Shaping a minibinder against an RNase III domain-containing protein

A tyrosine on one of the target's helices sits amid the site considered here, where the strands of an 86-residue minibinder lie against it. The target is an RNase III domain-containing protein, possibly just one domain of it. All structures and effects below come from computer prediction, with nothing measured.

Target sequence: MALTEFLLARIDEDEAACASLEDESGPPTPWSRSRLLTECAVRRRIITLAYEATGYDMTADLERDSNDRAESGIAFVGDRILRALATPYAQHPDFDPAWRT

Starting binder: GAEKRYLAVLEVKARDAAEYDRLRALLMRLAERWRASLRSKGDELALQVEVSSKAEADRRQDEGIRFLEENGFPGAEVSRFTLDLN

Predicted structure:
């Protein structure tokens, strides 16, 4: 399972869990349904941005050095962001220890 | 409502360099047909196509998996996901 696929599956599960919560009539709390759903939406946006940053342009041939991609400033940061986003899910059975930062 | 944008992704991991070459050539044919991007990272290839719905993303990913099966890769290691671009 790819890291991005894993993250999106976990966010789907979090959204489903949040959807079963009731909104309270008082001031919003850090644990309110609407705040938690907003957090999920923000994480989805961050995942999209980070994934786009990690991609190569269209591959021209096999001789392209994959080490150049690993050393790219933007691709490196994108990969580190995705790994950081996986931290809350490190106990999940599908989590790959190679994703630890 | 307004035109929605999603990125349907199909990532395929090659087992060795010879398989990578064959997968890349095969997936390039599909990328040309779909006007999609084919990107690489190490031993992985990512076919990426912008679509207007999650249902279309699912259909494209299903078609891509079937295409791999029909063209000699029935056990390909595949990951699929859809990104919201809106």
């Amino acid at each position: 399972m790819a890291l991005t696929e894993f993250l999106l599956a976990r966010i789907d599960e979090d959204e489903a869990a949040c959807a079963s919560l009731e909104d309270e009539s008082g001031p919003p709390t850090p644990w309110s349904r609407s705040r938690l759903l907003t957090e999920c939406a923000v994480r989805r946006r961050i995942i999209t941005l980070a994934y786009e940053a990690t991609g190569y342009d269209m591959t021209a041939d096999l001789e392209r050095d994959s080490n150049d991609r690993a050393e790219s400033g933007i691709a490196f940061v994108g990969d580190r962001i995705l790994r950081a986003l996986a931290t809350p899910y490190a106990q999940h059975p599908d989590f790959d220890p190679a994703w630890r930062t | 409502g307004a035109e929605k944008r999603y990125l349907a992704v199909l990532e395929v991991k090659a087992r060795d360099a010879a398989e990578y070459d064959r997968l890349r050539a095969l997936l390039m044919r599909l990328a040309e047909r779909w006007r999609a991007s084919l990107r690489s990272k190490g031993d992985e290839l990512a076919l990426q196509v912008e679509v207007s719905s999650k249902a279309e993303a699912d259909r494209r990913q299903d078609e891509g998996i079937r295409f791999l099966e029909e063209n000699g890769f029935p056990g390909a290691e595949v990951s699929r996901f859809t990104l919201d671009l809106n």

At the outset, binder Val9, Glu11, Gln48, Phe81 and Leu83 surround that tyrosine, the target's Tyr51. Each trial mutates the incumbent, meaning the best binder so far, and is judged against it.

Y20N/F81Q changes binder Tyr20, which has no lasting target contact, and Phe81, which rests against target Thr4, Glu5, Leu8 and Tyr51. True or false: predicted binding falls below the incumbent's. True, by far, and the starting design stays. No reliable complex emerges, perhaps because glutamine cannot replace a broad nonpolar ring.

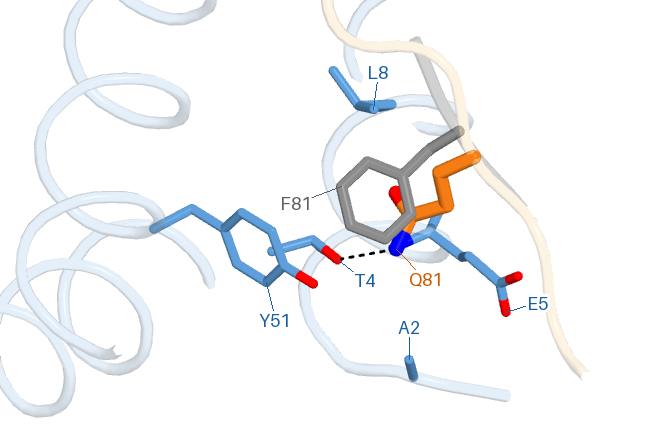
F81Q beside target Thr4, Glu5, Leu8 and Tyr51, with the old side chain gray, the new one orange and target residues blue. Throughout, dashed lines are the polar contacts of just the one model drawn; some don't hold up in repeat predictions, and the text doesn't count them.

Q48L/F81E replaces that same ring and binder Gln48, which hydrogen-bonds to target Tyr51. Does this make a better or a worse predicted binder? A much worse one, and it is dropped. The binder cannot be placed with confidence. Leucine cannot make that hydrogen bond, and glutamate may be repelled by target Glu5.

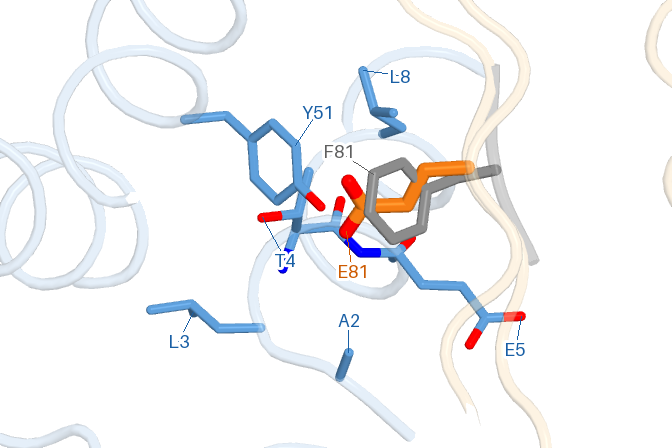
F81E, overlaid on the incumbent's pose, near target Glu5, Leu8 and Tyr51.

D21E/R80P alters binder Asp21, on the first helix with no steady contact, and Arg80, which grazes target Glu5 from the fourth strand. In which direction does it push predicted binding? Upward, and both mutations enter the incumbent. The contacts at these positions are unchanged and do not explain the gain.

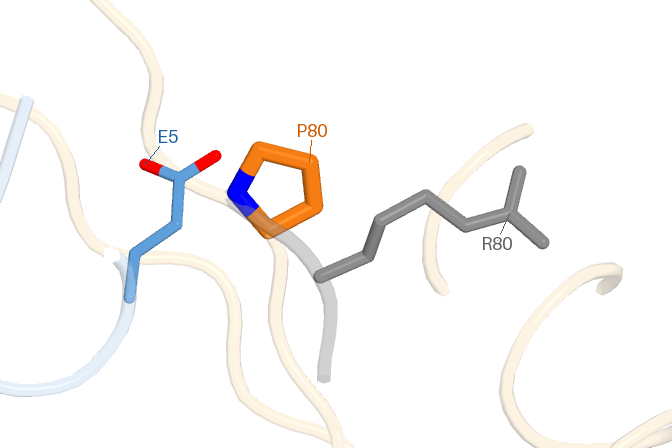
R80P beside target Glu5.

E32D/S37I changes binder Glu32, which makes no steady contact, and Ser37, which lies against target Met58 from the second strand. True or false: the binder is expected to lose ground. False; it does about as well, and the incumbent stays. Asp32 brushes target Leu62, Ile37 only skims Met58, and the backbone of binder Asn86 gains a hydrogen bond to target Arg45. These small changes may offset one another.

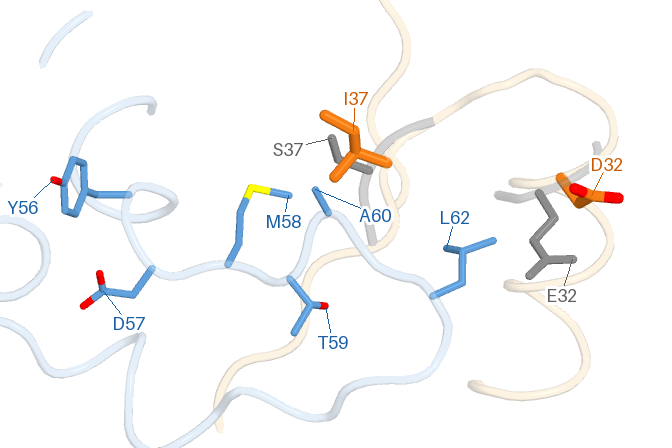
E32D/S37I beside the target stretch that includes Met58 and Leu62.

R39K/F81E swaps binder Arg39, resting on target Gly55, and Phe81, in its patch by target Leu8 and Tyr51. Would you expect a better or a worse binder? The prediction is far worse, so neither is kept. No dependable arrangement is found. Lysine preserves the charge, making the loss of the ring the likelier cause.

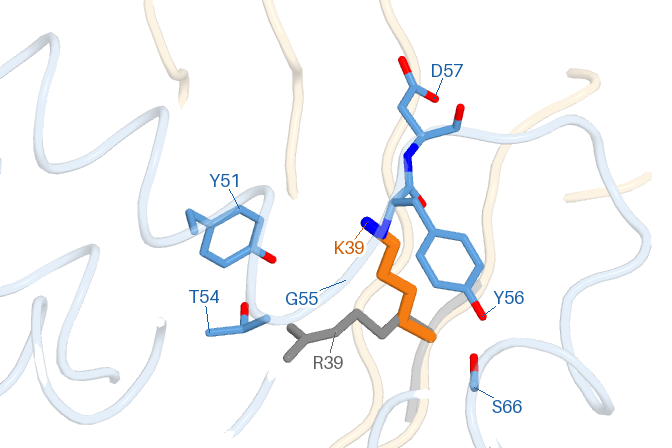
R39K, overlaid on the incumbent's pose, near target Gly55, Tyr56 and Asp57.

R24L/E50D changes binder Arg24, which reaches from the first helix to brush target Glu63, and Glu50, which has no steady partner. Which way does computed binding move? Downward, and the pair is discarded. The binder shifts, Leu24 grazes target Leu62, and Asp50 finds no partner. Losing a positive charge near an acidic loop may contribute.

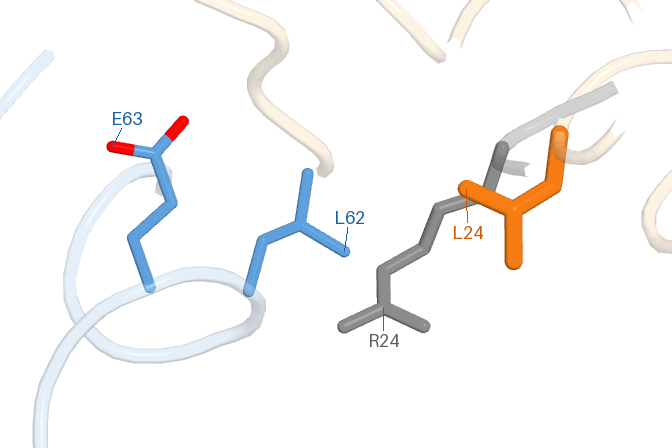
R24L near target Leu62 and Glu63.

P80V/F81Y replaces binder Pro80, lightly touching target Glu5, and adds a hydroxyl to the Phe81 ring beside target Tyr51. True or false: modelled binding no longer matches the incumbent's. True, it is weaker, and the incumbent holds. Both positions keep their contacts, but binder Glu11 loses its hydrogen bond to Tyr51. The hydroxyl may disturb that neighbourhood, or the proline may be missed.

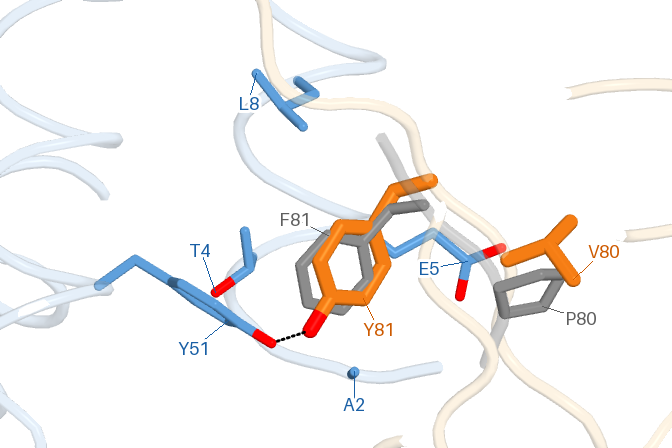
P80V/F81Y with target Thr4, Glu5, Leu8 and Tyr51.

R24N/E32F alters binder Arg24, at the fringe of target Glu63, and Glu32, with no steady contact. Is the predicted binder better or worse? Worse, and it is set aside. The binder moves, Asn24 skims target Thr59, and Phe32 engages nothing. A new backbone hydrogen bond between binder Ser40 and target Asp57 apparently does not compensate, perhaps for the lost arginine.

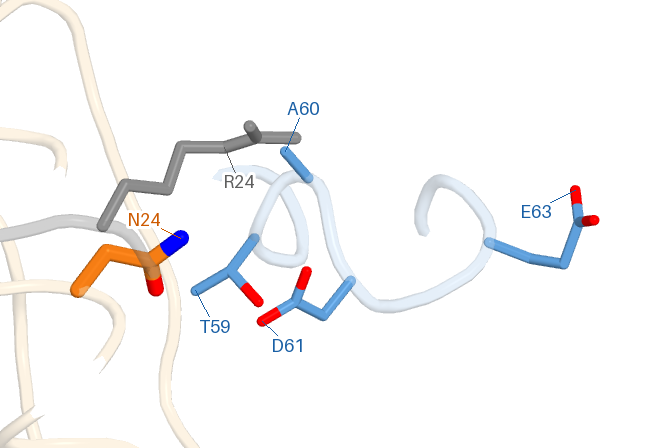
R24N near target Thr59, Asp61 and Glu63.

R24K/L83M changes the same arginine by target Glu63, along with binder Leu83, which sits against target Leu8 and Tyr51. Where does predicted binding go? Down, so the incumbent remains. Lys24 leans on target Leu62, while Met83 leaves Leu8 and meets target Thr4, Ile47, Thr48 and Tyr51. Flexible methionine may fit less snugly despite its reach. Lysine keeps the charge, so charge alone cannot explain all the setbacks involving position 24.

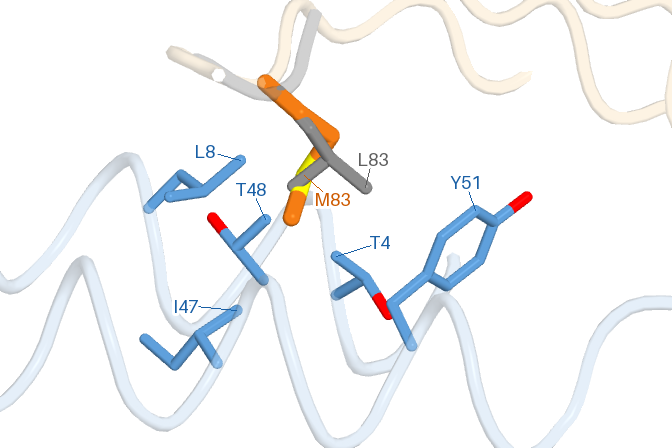
L83M among target Thr4, Leu8, Ile47, Thr48 and Tyr51.

R39T/K41E replaces binder Arg39, against target Gly55, and Lys41, currently without a steady partner. True or false: expected binding drops. True, and the mutations are left behind. The binder repositions, with Thr39 still on Gly55 and Glu41 grazing target Thr54. Trading positive charge for negative probably suits this acidic surface poorly.

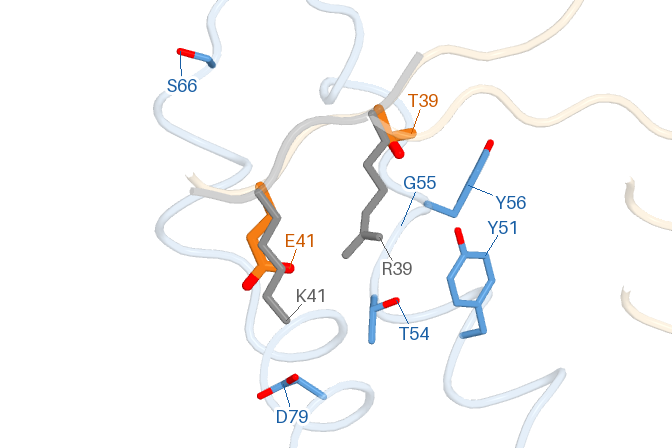
R39T/K41E near target Thr54, Gly55, Tyr56 and Asp79.

A36Y/F81T changes binder Ala36, a loop residue just reaching target Ala60, and Phe81, lodged by target Leu8 and Tyr51. Does the computed binder improve or worsen? It worsens greatly and is rejected. No credible complex forms. Threonine is probably too small to cover the ring's patch, though the bulky new tyrosine could also interfere.

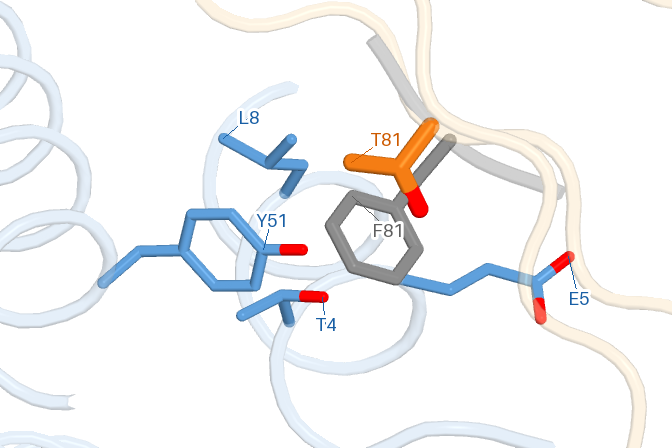
F81T with target Thr4, Glu5, Leu8 and Tyr51.

Y20K/Q48R replaces binder Tyr20, which lacks a steady contact, and Gln48, the third strand's hydrogen-bond partner for target Tyr51. In which direction is binding predicted to move? Upward, and both join D21E/R80P in the incumbent. Lys20 remains unengaged and Arg48 merely brushes Tyr51, but the binder shifts and its Arg39 settles against target Ala60. Added positive charge may favor this new seating on an acidic target.

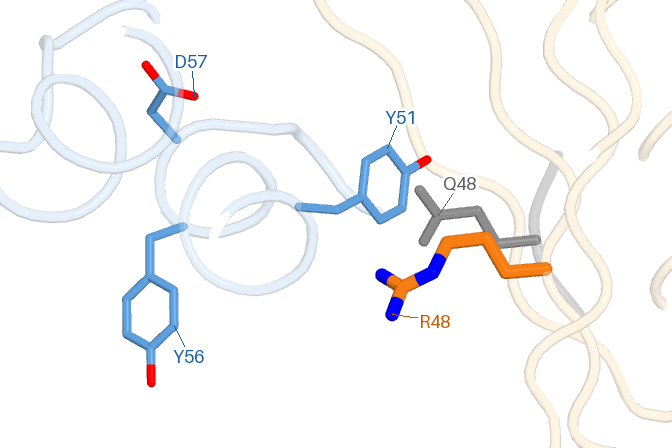
Q48R near target Tyr51, Tyr56 and Asp57.

S79M/L83A alters binder Ser79, which hydrogen-bonds to target Glu5 and the backbone of Ala2, and Leu83, now against target Thr48 and Tyr51. True or false: the binder is predicted to bind less well. True, by a wide margin, and the incumbent stands. Its placement becomes uncertain. Methionine lacks serine's hydroxyl and alanine lacks leucine's bulk, so either could be responsible.

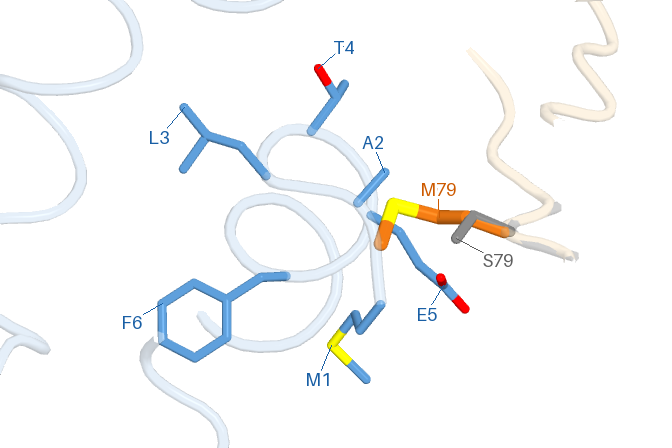
S79M, overlaid on the incumbent's pose, near target Ala2, Thr4 and Glu5.

S79E/F81H changes that same serine at target Ala2 and Glu5, plus Phe81 beside target Leu8 and Tyr51. Is this a better or a worse binder in the model? Far worse, and it goes no further. No trustworthy complex appears. Glutamate would face the like charge of Glu5, and histidine's smaller, more polar ring may be a poor substitute.

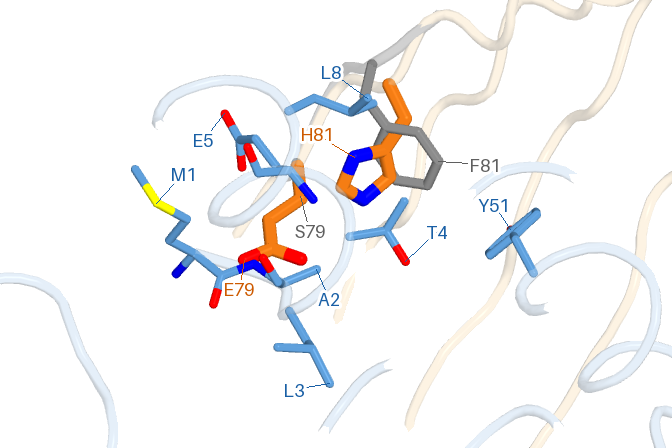
S79E/F81H, overlaid on the incumbent's pose, with target Ala2, Glu5, Leu8 and Tyr51.

K13R/L83M swaps binder Lys13, on the first strand with no steady contact, and Leu83, against target Thr48 and Tyr51. Which way does it push expected binding? Steeply downward, so it is not kept. Arg13 stays unengaged and Met83 again extends to target Thr4 and Ile47. Elsewhere, binder Met28 loses touch with target Asp61, and binder Lys41 with target Asp57. Methionine may unsettle the whole fit, though it is never tested alone.

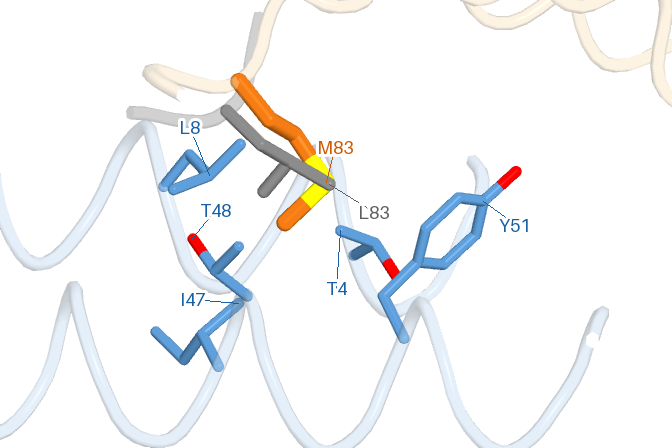
L83M with target Thr4, Ile47, Thr48 and Tyr51.

R24H/F81Y replaces binder Arg24, which now forms a salt bridge with target Asp61, and Phe81, still by target Leu8 and Tyr51. True or false: predicted binding falls short of the incumbent's. True, far short, and the incumbent stays. No bound position is well supported. Tyr81 held its contacts in an earlier trial, so losing the salt bridge to a mostly neutral histidine may add to the damage.

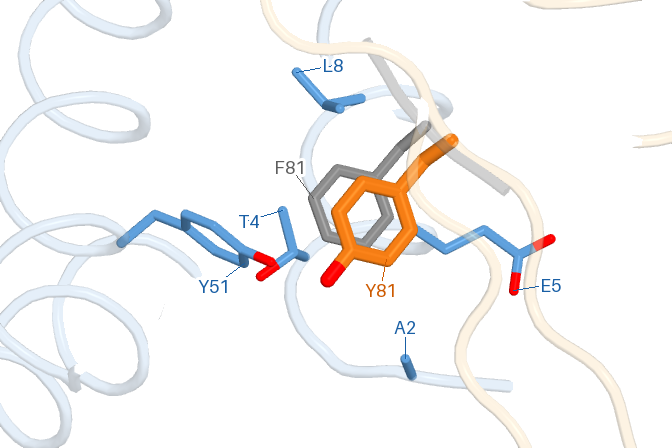
F81Y with target Thr4, Glu5, Leu8 and Tyr51.

Q61L/D84L changes binder Gln61, on the second helix without steady contact, and Asp84, whose backbone hydrogen-bonds to target Thr48. Does it yield a better or a worse predicted binder? A better one, and both mutations are kept. Leu61 has no steady contact, Leu84 retains the backbone bond, and binder Ser79 rests less closely on target Glu5. These contacts do not explain the gain, though shedding a negative charge might help.

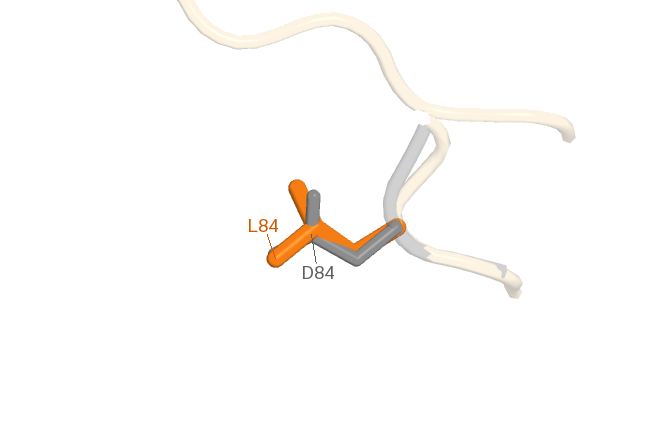
D84L, with no target residue close enough to be drawn.

This design is the overall best. It carries Y20K/D21E/Q48R/Q61L/R80P/D84L and is predicted to bind far better than the start, with a confidently modelled interface.

Final binder: GAEKRYLAVLEVKARDAAEKERLRALLMRLAERWRASLRSKGDELALRVEVSSKAEADRRLDEGIRFLEENGFPGAEVSPFTLLLN

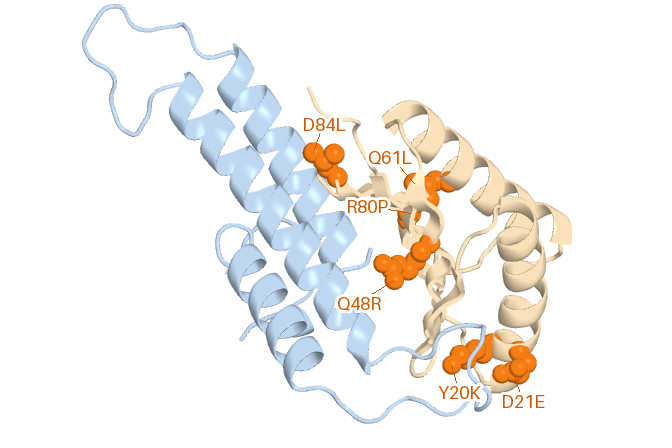
The final complex, with the target pale blue, the binder pale orange and side chains that differ from the start as orange spheres.

Because mutations come in pairs, no single one earns sole credit or blame. Still, the predictions favor a nonpolar core on the binder's fourth strand: phenylalanine at 81 against target Thr4, Glu5, Leu8 and Tyr51, and leucine at 83 against target Leu8, Thr48 and Tyr51. Nearby, binder Ser79 offers a small hydrogen-bonding side chain to target Ala2 and Glu5, while binder Val9 and Glu11 give target Tyr51 a nonpolar contact and a hydrogen bond.

Around this core, the predictions favor positive side chains facing the target's acids. In the final model, binder Arg48 pairs with target Glu52 and binder Lys41 with target Asp57, while binder Arg39 lies along target Met58 and Ala60. Backbone hydrogen bonds complete the fit, joining binder Leu38 and Ser40 to target Asp61 and Thr59, and binder Gly42, Leu84 and Asn86 to target Asp68, Thr48 and Arg45.

The predictions argue against replacing binder Phe81, even with tyrosine, against methionine or alanine at 83, against long side chains at 79, and against giving up Arg24 or making the second strand more acidic.